# An antibody Fv against the CobW C-terminal domain of a zebrafish zinc-regulated GTPase

Let us begin with the surface this antibody covered: a helical face bearing hydrophobic and acidic side chains, bordered by polar loops. It belongs to the CobW C-terminal domain of zinc-regulated GTPase metalloprotein activator 1 from Danio rerio.

The target: TITFEVPGSVSEDLLNIFIQELLWEKTFKNKAGLPMTVIRLKGILSLQQKQKKVMLQGVHELYELEETPEFWADQEPRLNRLVFIGRNLDGEILKKEFIS

The starting Fv: VH: QVQLVQSGAEVKKPGASVKVSCKASGYTFGRRVVHWVRQAPGQGLEWMGYIYAKTGDTKYNEKFRGKATMTSDTSASTAYMELSSLRSDDTAVYYCARNTAQTYVLIYWGQGTTVTVSS VL: DIVMTQSPSTLSASVGDRVTITCKASQDINKDLAWYQQKPGKAPKLLISDASTLQSGVPSRFSGSGSGTEFTLTISSLQPDDFATYFCQQYDSLPLTFGQGTKLEIK

The predicted pose of the binder on its target:
Amino acid sequence: TITFEVPGSVSEDLLNIFIQELLWEKTFKNKAGLPMTVIRLKGILSLQQKQKKVMLQGVHELYELEETPEFWADQEPRLNRLVFIGRNLDGEILKKEFIS
Amino acid sequence: QVQLVQSGAEVKKPGASVKVSCKASGYTFGRRVVHWVRQAPGQGLEWMGYIYAKTGDTKYNEKFRGKATMTSDTSASTAYMELSSLRSDDTAVYYCARNTAQTYVLIYWGQGTTVTVSS
Amino acid sequence: DIVMTQSPSTLSASVGDRVTITCKASQDINKDLAWYQQKPGKAPKLLISDASTLQSGVPSRFSGSGSGTEFTLTISSLQPDDFATYFCQQYDSLPLTFGQGTKLEIK
């Protein structure tokens, strides 16, 4: 299980590229060169142009982004929390690819 | 180490076309989009659009629709921009740039390609 | 399209001065604002993203602030290397748009 947080707001279009490269194309590899296989993907995200928190849920190659009822408060820091469950995962590589 | 290396300067006559290349290295080419930005002499920066090489999907600034055509060759990790029906006011430096993973902040830039259009 | 307006267009200052450049967006862009530095003959260089987050390797004399529609870039003690043109850029929505630039000149 890999968990990390990243501050700020993300573009939905670019987030979709990241998720699809991870889940569909499976182009991420660990330090040993083995493909990272994600079985479960969960997240609470801040998307650009959205005032409500967005839930990410993924099972194998299927995923959804849905607005939750909860708003980001005016003084609440925007952040993105992600949880990855699977095989051959490397949290340093995943976080680096998410933010770089 | 991320690098974007552009093709060399071009001098063209009005009515011609030009194709500028942008070779990317140091990252997985299909995980980011490549943007093109124009800077006329002594002027500011104008976003022209982007291409997502994996799908060929493009997004153009409407100002440049019909003037610019963006393409890519994923096997060569190279993005291209072709300018058609060149006019003297197309004289500018053209940059390619890459966004960050989750935002359209332009973190890496090519060195620029000067296109000069004169009779 | 979101119009980004910078002020001033040109700023004359001396080494050691504190300078402030402002950028105003035509609509609320939250903190989706970047600052770039550009020297003659060179590509722009990212200084700040998310309105206030310094890019790695950028000197701490640079700082940014603001949210919504008004943003500032501040250089606390101007150095010779800082004479350049500065651009703000919104990335809240497409098309991406830049301010017209602020040329910082030695007095």

Every structure and change in binding here was computed, and none was measured. Numbering runs sequentially along each chain. Binder residues are marked heavy or light, and all others are the target's. Each trial began from the best design so far, the working design.

## 1. Heavy Gln102→Asp

Heavy Gln102, in CDR-H3, lay against target Val10 and Phe98 and paired backbones with Ser11. With aspartate there, predicted binding showed a loss relative to the starting design. Those contacts survived, so the cost may have come from putting a charge in hydrophobic surroundings.

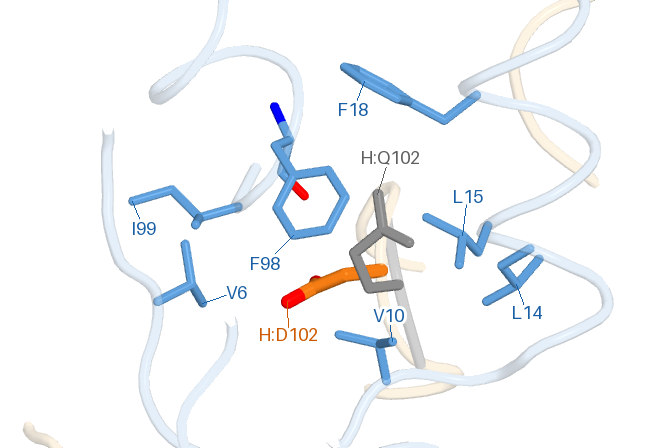
Heavy Gln102→Asp, with the old side chain gray, the new one orange, and target residues including Val10 and Phe98 blue. Throughout, dashed lines are the polar contacts of just the one model drawn; the text counts only contacts that most of the models share.

## 2. Light Asp92→Tyr

Light Asp92, in CDR-L3, hydrogen-bonded to target Gln49 through its backbone. The variant's predicted hold was slightly stronger, and it became the working design. Tyrosine kept the bond and also rested against Gln49, a plausible source of the small gain.

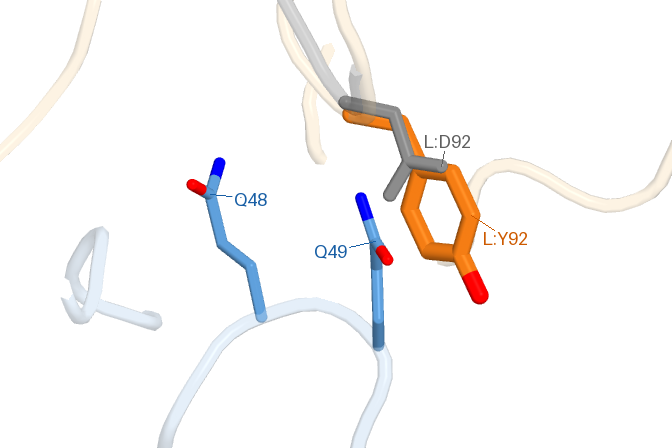
Light Asp92→Tyr beside target Gln48 and Gln49.

## 3. Heavy Arg31→Ala + heavy Thr103→Val

Heavy Arg31, in CDR-H1, formed salt bridges with target Glu21 and Glu97 and contacted Thr27 and Phe28, while heavy Thr103 grazed Ser9 and Leu14. The pair seemed to leave predicted affinity far lower. The variant could not be placed reliably on the target, and neither mutation could be blamed alone.

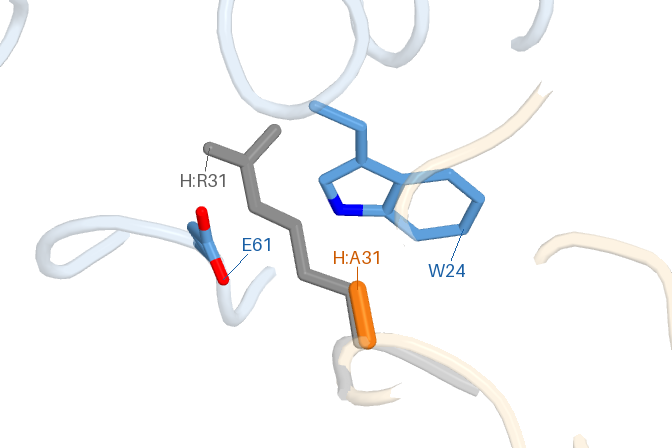
Heavy Arg31→Ala with target Trp24 and Glu61, the earlier binder superimposed on the new pose.

## 4. Light Tyr92→Met

Light Tyr92 leaned on target Gln49. With methionine, modelled binding fell below that of the working design. The same contacts remained, so they did not explain the loss, though a flat ring may suit the glutamine better than a flexible chain.

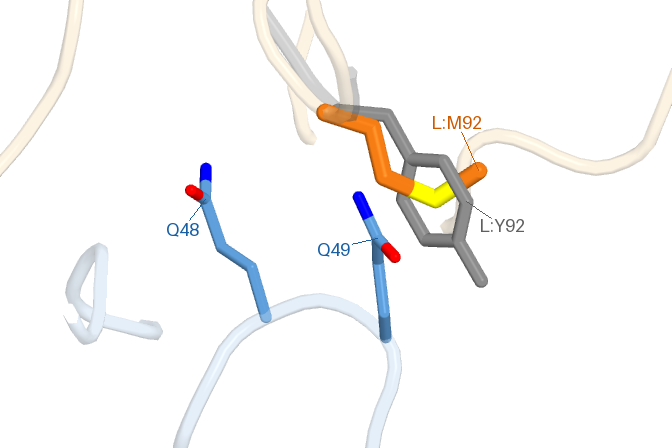
Light Tyr92→Met beside target Gln48 and Gln49.

## 5. Light Asp32→Gln + light Asp50→Ser + light Tyr92→Asn

Light Asp32 hydrogen-bonded to target Gln48, light Asp50 brushed Gly8, and light Tyr92 lay against Gln49. This variant's computed hold was weaker. Light Gln32 still bonded to Gln48, but light Ser50 made no lasting contact, light Asn92 kept only its backbone bond, and light Tyr91 lost its bond to Gln48. A looser fit around this loop was the likely cost.

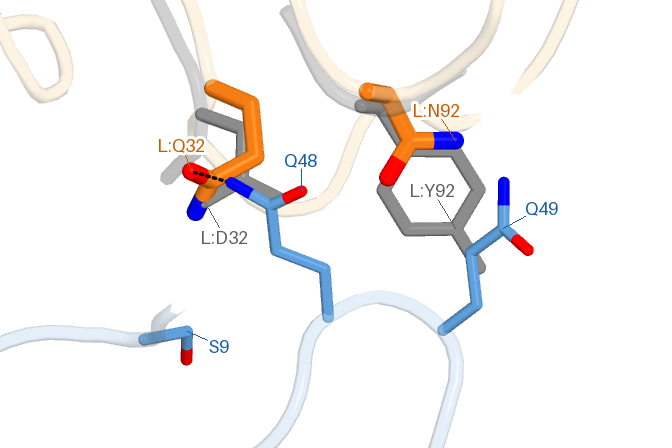
Light Asp32→Gln + light Tyr92→Asn with target Ser9, Gln48 and Gln49.

## 6. Heavy Arg31→Ala + heavy Tyr104→Phe

Heavy Arg31 had its polar network with target Glu21, Thr27 and Glu97, and heavy Tyr104 sat on Leu14. Predicted affinity came out higher, and both mutations were carried forward.

Heavy Ala31 touched only Glu21, and heavy Phe104 stayed on Leu14. Around them, heavy Tyr52 gained a hydrogen bond to Glu21, heavy Thr28 met Thr27, and heavy Asn99 returned to Leu14. Salt bridges must repay the cost of shedding water, and perhaps these earned little, though the credit could not be divided. Looking back, suspicion in trial 3 shifted toward heavy Thr103→Val.

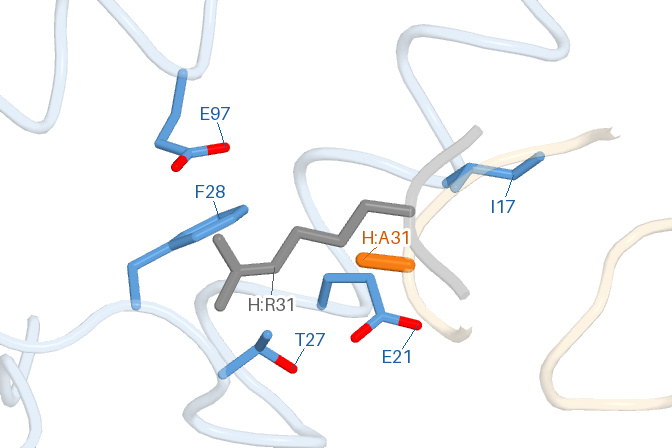
Heavy Arg31→Ala with target Ile17, Glu21, Thr27, Phe28 and Glu97.

## 7. Heavy Gly30→Thr + heavy Lys54→Arg + light Asp32→Leu

Heavy Gly30 scarcely reached target Glu21, heavy Lys54 in CDR-H2 bridged to Glu21 and Glu25, and light Asp32 bonded to Gln48. In predicted binding the result was rough parity, so the working design stood. Arginine kept both salt bridges and added a hydrogen bond to Thr27, while the light chain lost its bonds to Gln48. These effects may have cancelled.

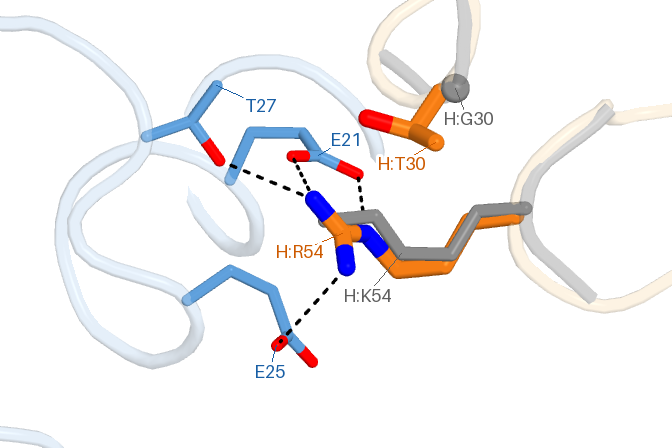
Heavy Lys54→Arg + heavy Gly30→Thr with target Glu21, Glu25 and Thr27.

## 8. Heavy Phe104→Ile + light Asn30→Glu

Heavy Phe104 covered target Leu14, and light Asn30 lay just within reach of Arg78. The variant's predicted hold was far weaker, and no dependable binding arrangement emerged. A branched side chain may be a poor substitute for the ring, but the light mutation could also have been responsible.

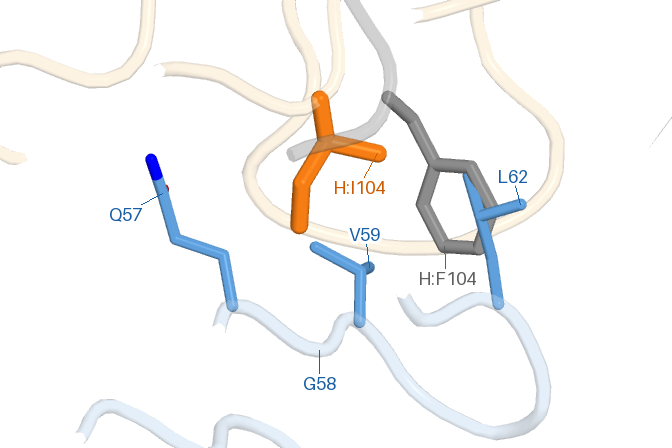
Heavy Phe104→Ile with target Gln57, Gly58, Val59 and Leu62, the earlier binder overlaid on the new pose.

## 9. Heavy Gln102→Tyr + light Tyr92→Thr

Heavy Gln102 touched target Val10 and Phe98 and bonded to the backbones of Leu15 and Phe98, while light Tyr92 rested on Gln49. The mutations appeared to leave computed affinity lower. Heavy Tyr102 reached Val6 and Ile99 but gave up those bonds, and heavy Ala101 lost its backbone pairing with Ser100. Light Thr92 kept only its backbone bond. Crowding in CDR-H3 or the missing light-chain ring could account for the loss.

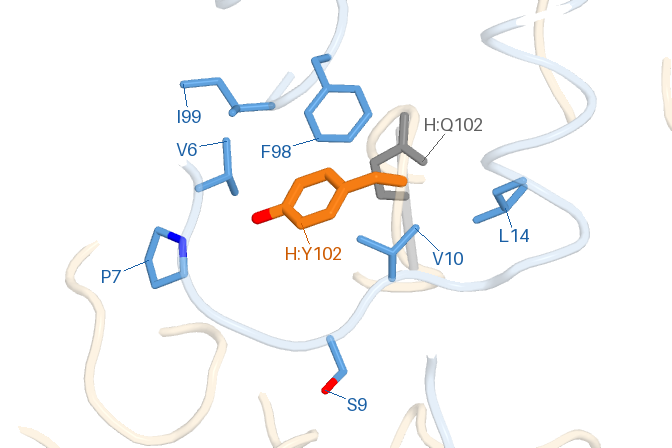
Heavy Gln102→Tyr with target Val6, Val10, Phe98 and Ile99.

## 10. Heavy Arg32→Asn + heavy Lys54→His

Heavy Arg32 formed a salt bridge with target Glu97 and bonded to the backbones of Glu97 and Ser100. Heavy Lys54 paired with Glu21 and Glu25. Here predicted binding suffered a large loss, leaving no trustworthy pose to inspect. Removing two positive charges opposite an acidic surface was the probable cause.

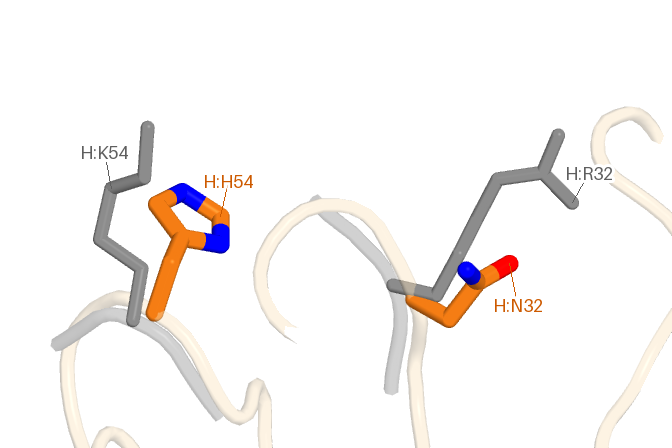
Heavy Lys54→His + heavy Arg32→Asn, the earlier binder superimposed on the new pose.

## 11. Heavy Ala31→Arg + heavy Ala101→Ser + heavy Gln102→Met

Heavy Ala31 touched target Glu21, while heavy Ala101 and heavy Gln102 both met Phe98. The modelled hold was far weaker. Yet arginine rebuilt its old network, serine added hydrogen bonds, and methionine spread onto Leu14, Leu15 and Phe18. Some neighbouring contacts went, including the bond from heavy Arg32 to the Glu97 backbone, but these hardly explained so large a drop. Notice that a richer-looking interface need not be a better one.

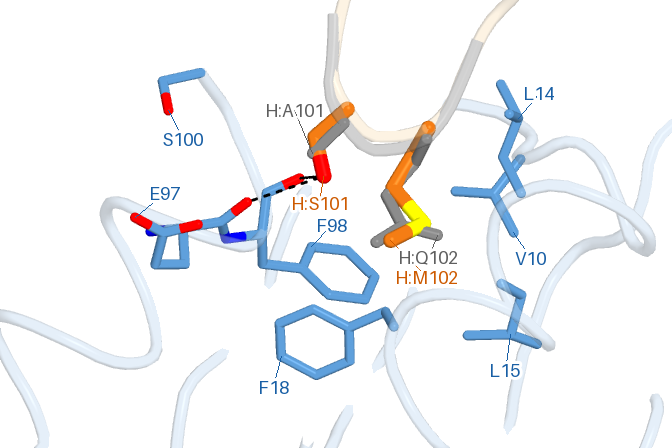
Heavy Gln102→Met + heavy Ala101→Ser with target Leu14, Leu15, Phe18, Glu97 and Phe98.

## 12. Heavy Gln102→Ile

Heavy Gln102 combined contact with target Val10 and Phe98 with bonds to the Leu15 and Phe98 backbones. Isoleucine seemed to leave predicted affinity about where it was, and was not kept. It retained the packing and the Ser11 backbone pairing but lost those two bonds, suggesting that a nonpolar side chain could compensate for them.

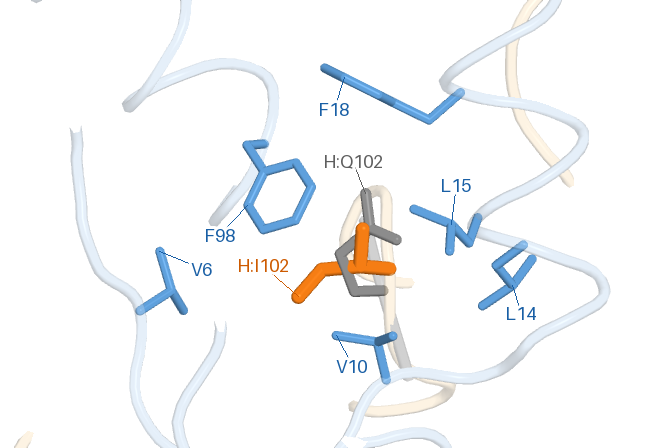
Heavy Gln102→Ile among target Val10, Leu15, Phe18 and Phe98.

## 13. Heavy Gly30→Thr

Heavy Gly30 made only glancing contact with target Glu21. With threonine, computed binding was about level with the working design, which stayed. The new side chain came no closer to engaging Glu21, as one might expect at the rim.

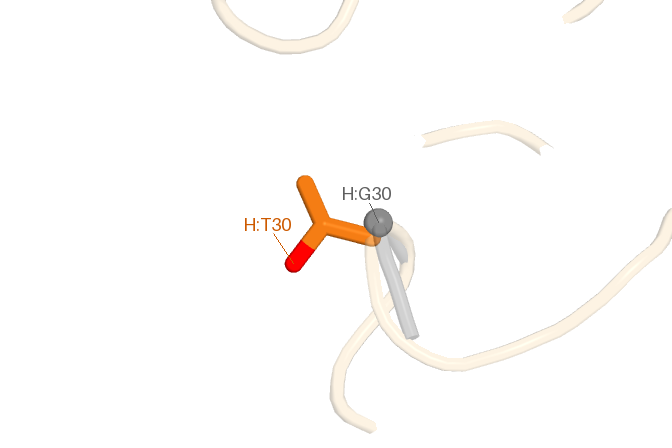
A close view of heavy Gly30→Thr.

## 14. Heavy Tyr52→Gly

Heavy Tyr52, in CDR-H2, lay on target Ile17 and hydrogen-bonded to Glu21. The glycine variant's predicted hold was far weaker, and its placement was uncertain. Glycine offers neither ring nor hydroxyl, so it presumably forfeited both interactions and may have loosened the loop.

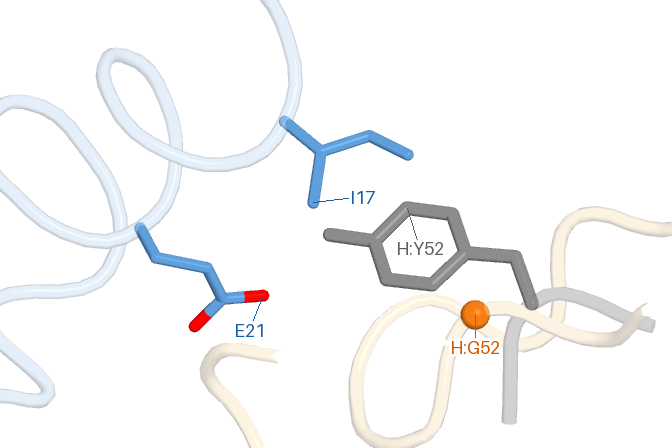
Heavy Tyr52→Gly with target Ile17 and Glu21.

## 15. Heavy Gly30→Thr + heavy Lys54→Arg + heavy Gln102→Val

Heavy Gly30 skirted target Glu21, heavy Lys54 bridged to Glu21 and Glu25, and heavy Gln102 sat against Val10 and Phe98. Together the mutations left predicted affinity slightly higher, and all three entered the working design.

Threonine remained peripheral, and arginine preserved both salt bridges. Valine kept the Ser11 backbone pairing and nestled among Val10, Leu15, Phe18 and Phe98. Its compact shape may suit this hydrophobic pocket, although it was never tried alone.

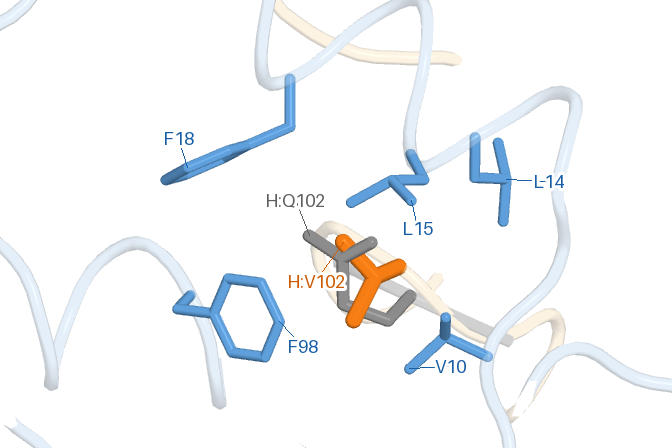
Heavy Gln102→Val among target Val10, Leu14, Leu15, Phe18 and Phe98.

## 16. Heavy Ala31→Arg + heavy Val102→Arg + heavy Phe104→Tyr

Heavy Ala31 met target Glu21, heavy Val102 occupied the pocket, and heavy Phe104 touched Ser11 and Leu14. The result for modelled binding was a loss. Heavy Arg31 regained its Glu97 salt bridge, but heavy Arg102 abandoned Leu15 and Phe18 and bonded to the Ser9 backbone, while heavy Tyr104 touched only Leu14. As in trial 1, charge at the pocket may have hurt, though the two reversions could have contributed.

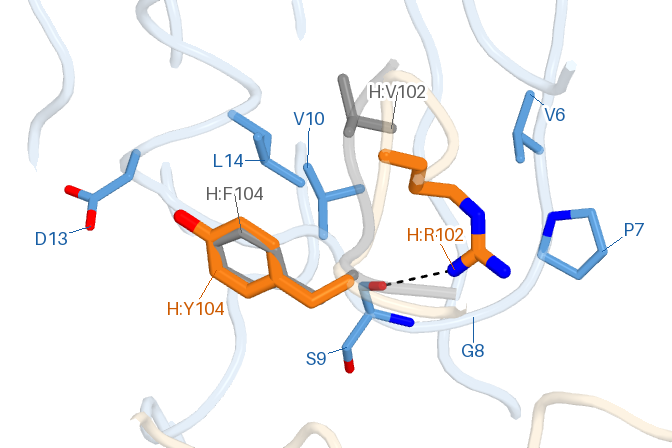
Heavy Val102→Arg + heavy Phe104→Tyr with target Ser9, Val10 and Leu14.

## 17. Heavy Ile107→Leu

Heavy Ile107, in CDR-H3, only skimmed target Ser100. The predicted hold was essentially unchanged, and leucine was not adopted. It settled against Ser100, but such a small polar partner probably offered little reward.

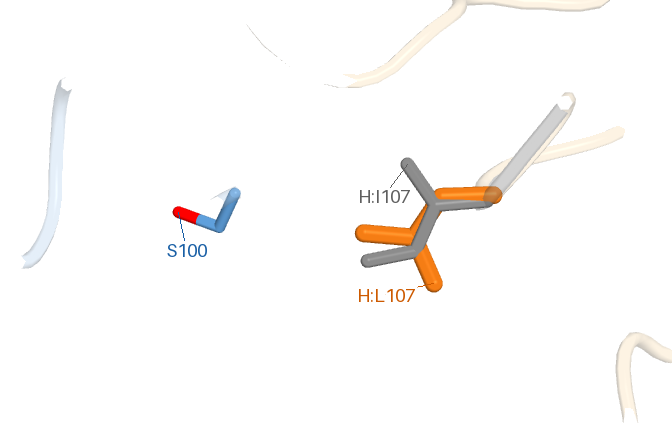
Heavy Ile107→Leu beside target Ser100.

## What this target wants from a binder

The best design came from trial 15 and was predicted to bind far better than the start. It carried heavy Gly30→Thr + heavy Arg31→Ala + heavy Lys54→Arg + heavy Gln102→Val + heavy Tyr104→Phe + light Asp92→Tyr.

Its sequence: VH: QVQLVQSGAEVKKPGASVKVSCKASGYTFTARVVHWVRQAPGQGLEWMGYIYARTGDTKYNEKFRGKATMTSDTSASTAYMELSSLRSDDTAVYYCARNTAVTFVLIYWGQGTTVTVSS VL: DIVMTQSPSTLSASVGDRVTITCKASQDINKDLAWYQQKPGKAPKLLISDASTLQSGVPSRFSGSGSGTEFTLTISSLQPDDFATYFCQQYYSLPLTFGQGTKLEIK

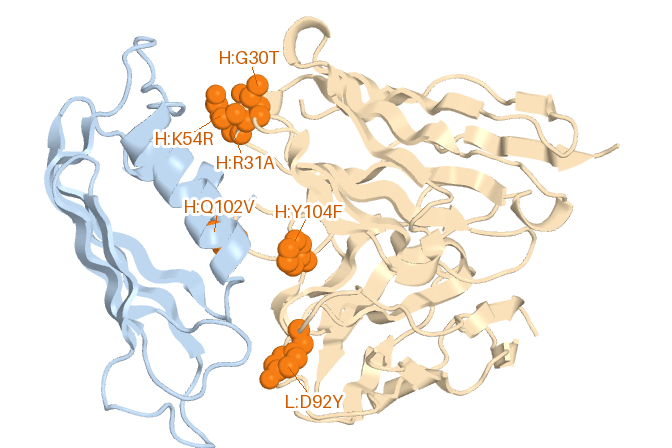
The final complex, with the target pale blue, the binder pale orange, and side chains that differ from the start as orange spheres.

At the centre, the predictions favored a CDR-H3 that paired backbones with target Ser11 and Ser100, with a compact, uncharged residue at heavy 102 facing Val10, Leu15, Phe18 and Phe98. Around it they favored aromatic rings: heavy Tyr52 on Ile17, heavy Phe104 on Leu14 and, more modestly, light Tyr92 on Gln49. Positive side chains at heavy 32 and heavy 54 matched Glu97, Glu21 and Glu25, while alanine sufficed at heavy 31.

The predictions argued against putting charge at heavy 102 or stripping the ring from heavy 52. They also disfavored, though only in combined mutations, losing both positive charges, or placing tyrosine or methionine at heavy 102, valine at heavy 103 or isoleucine at heavy 104.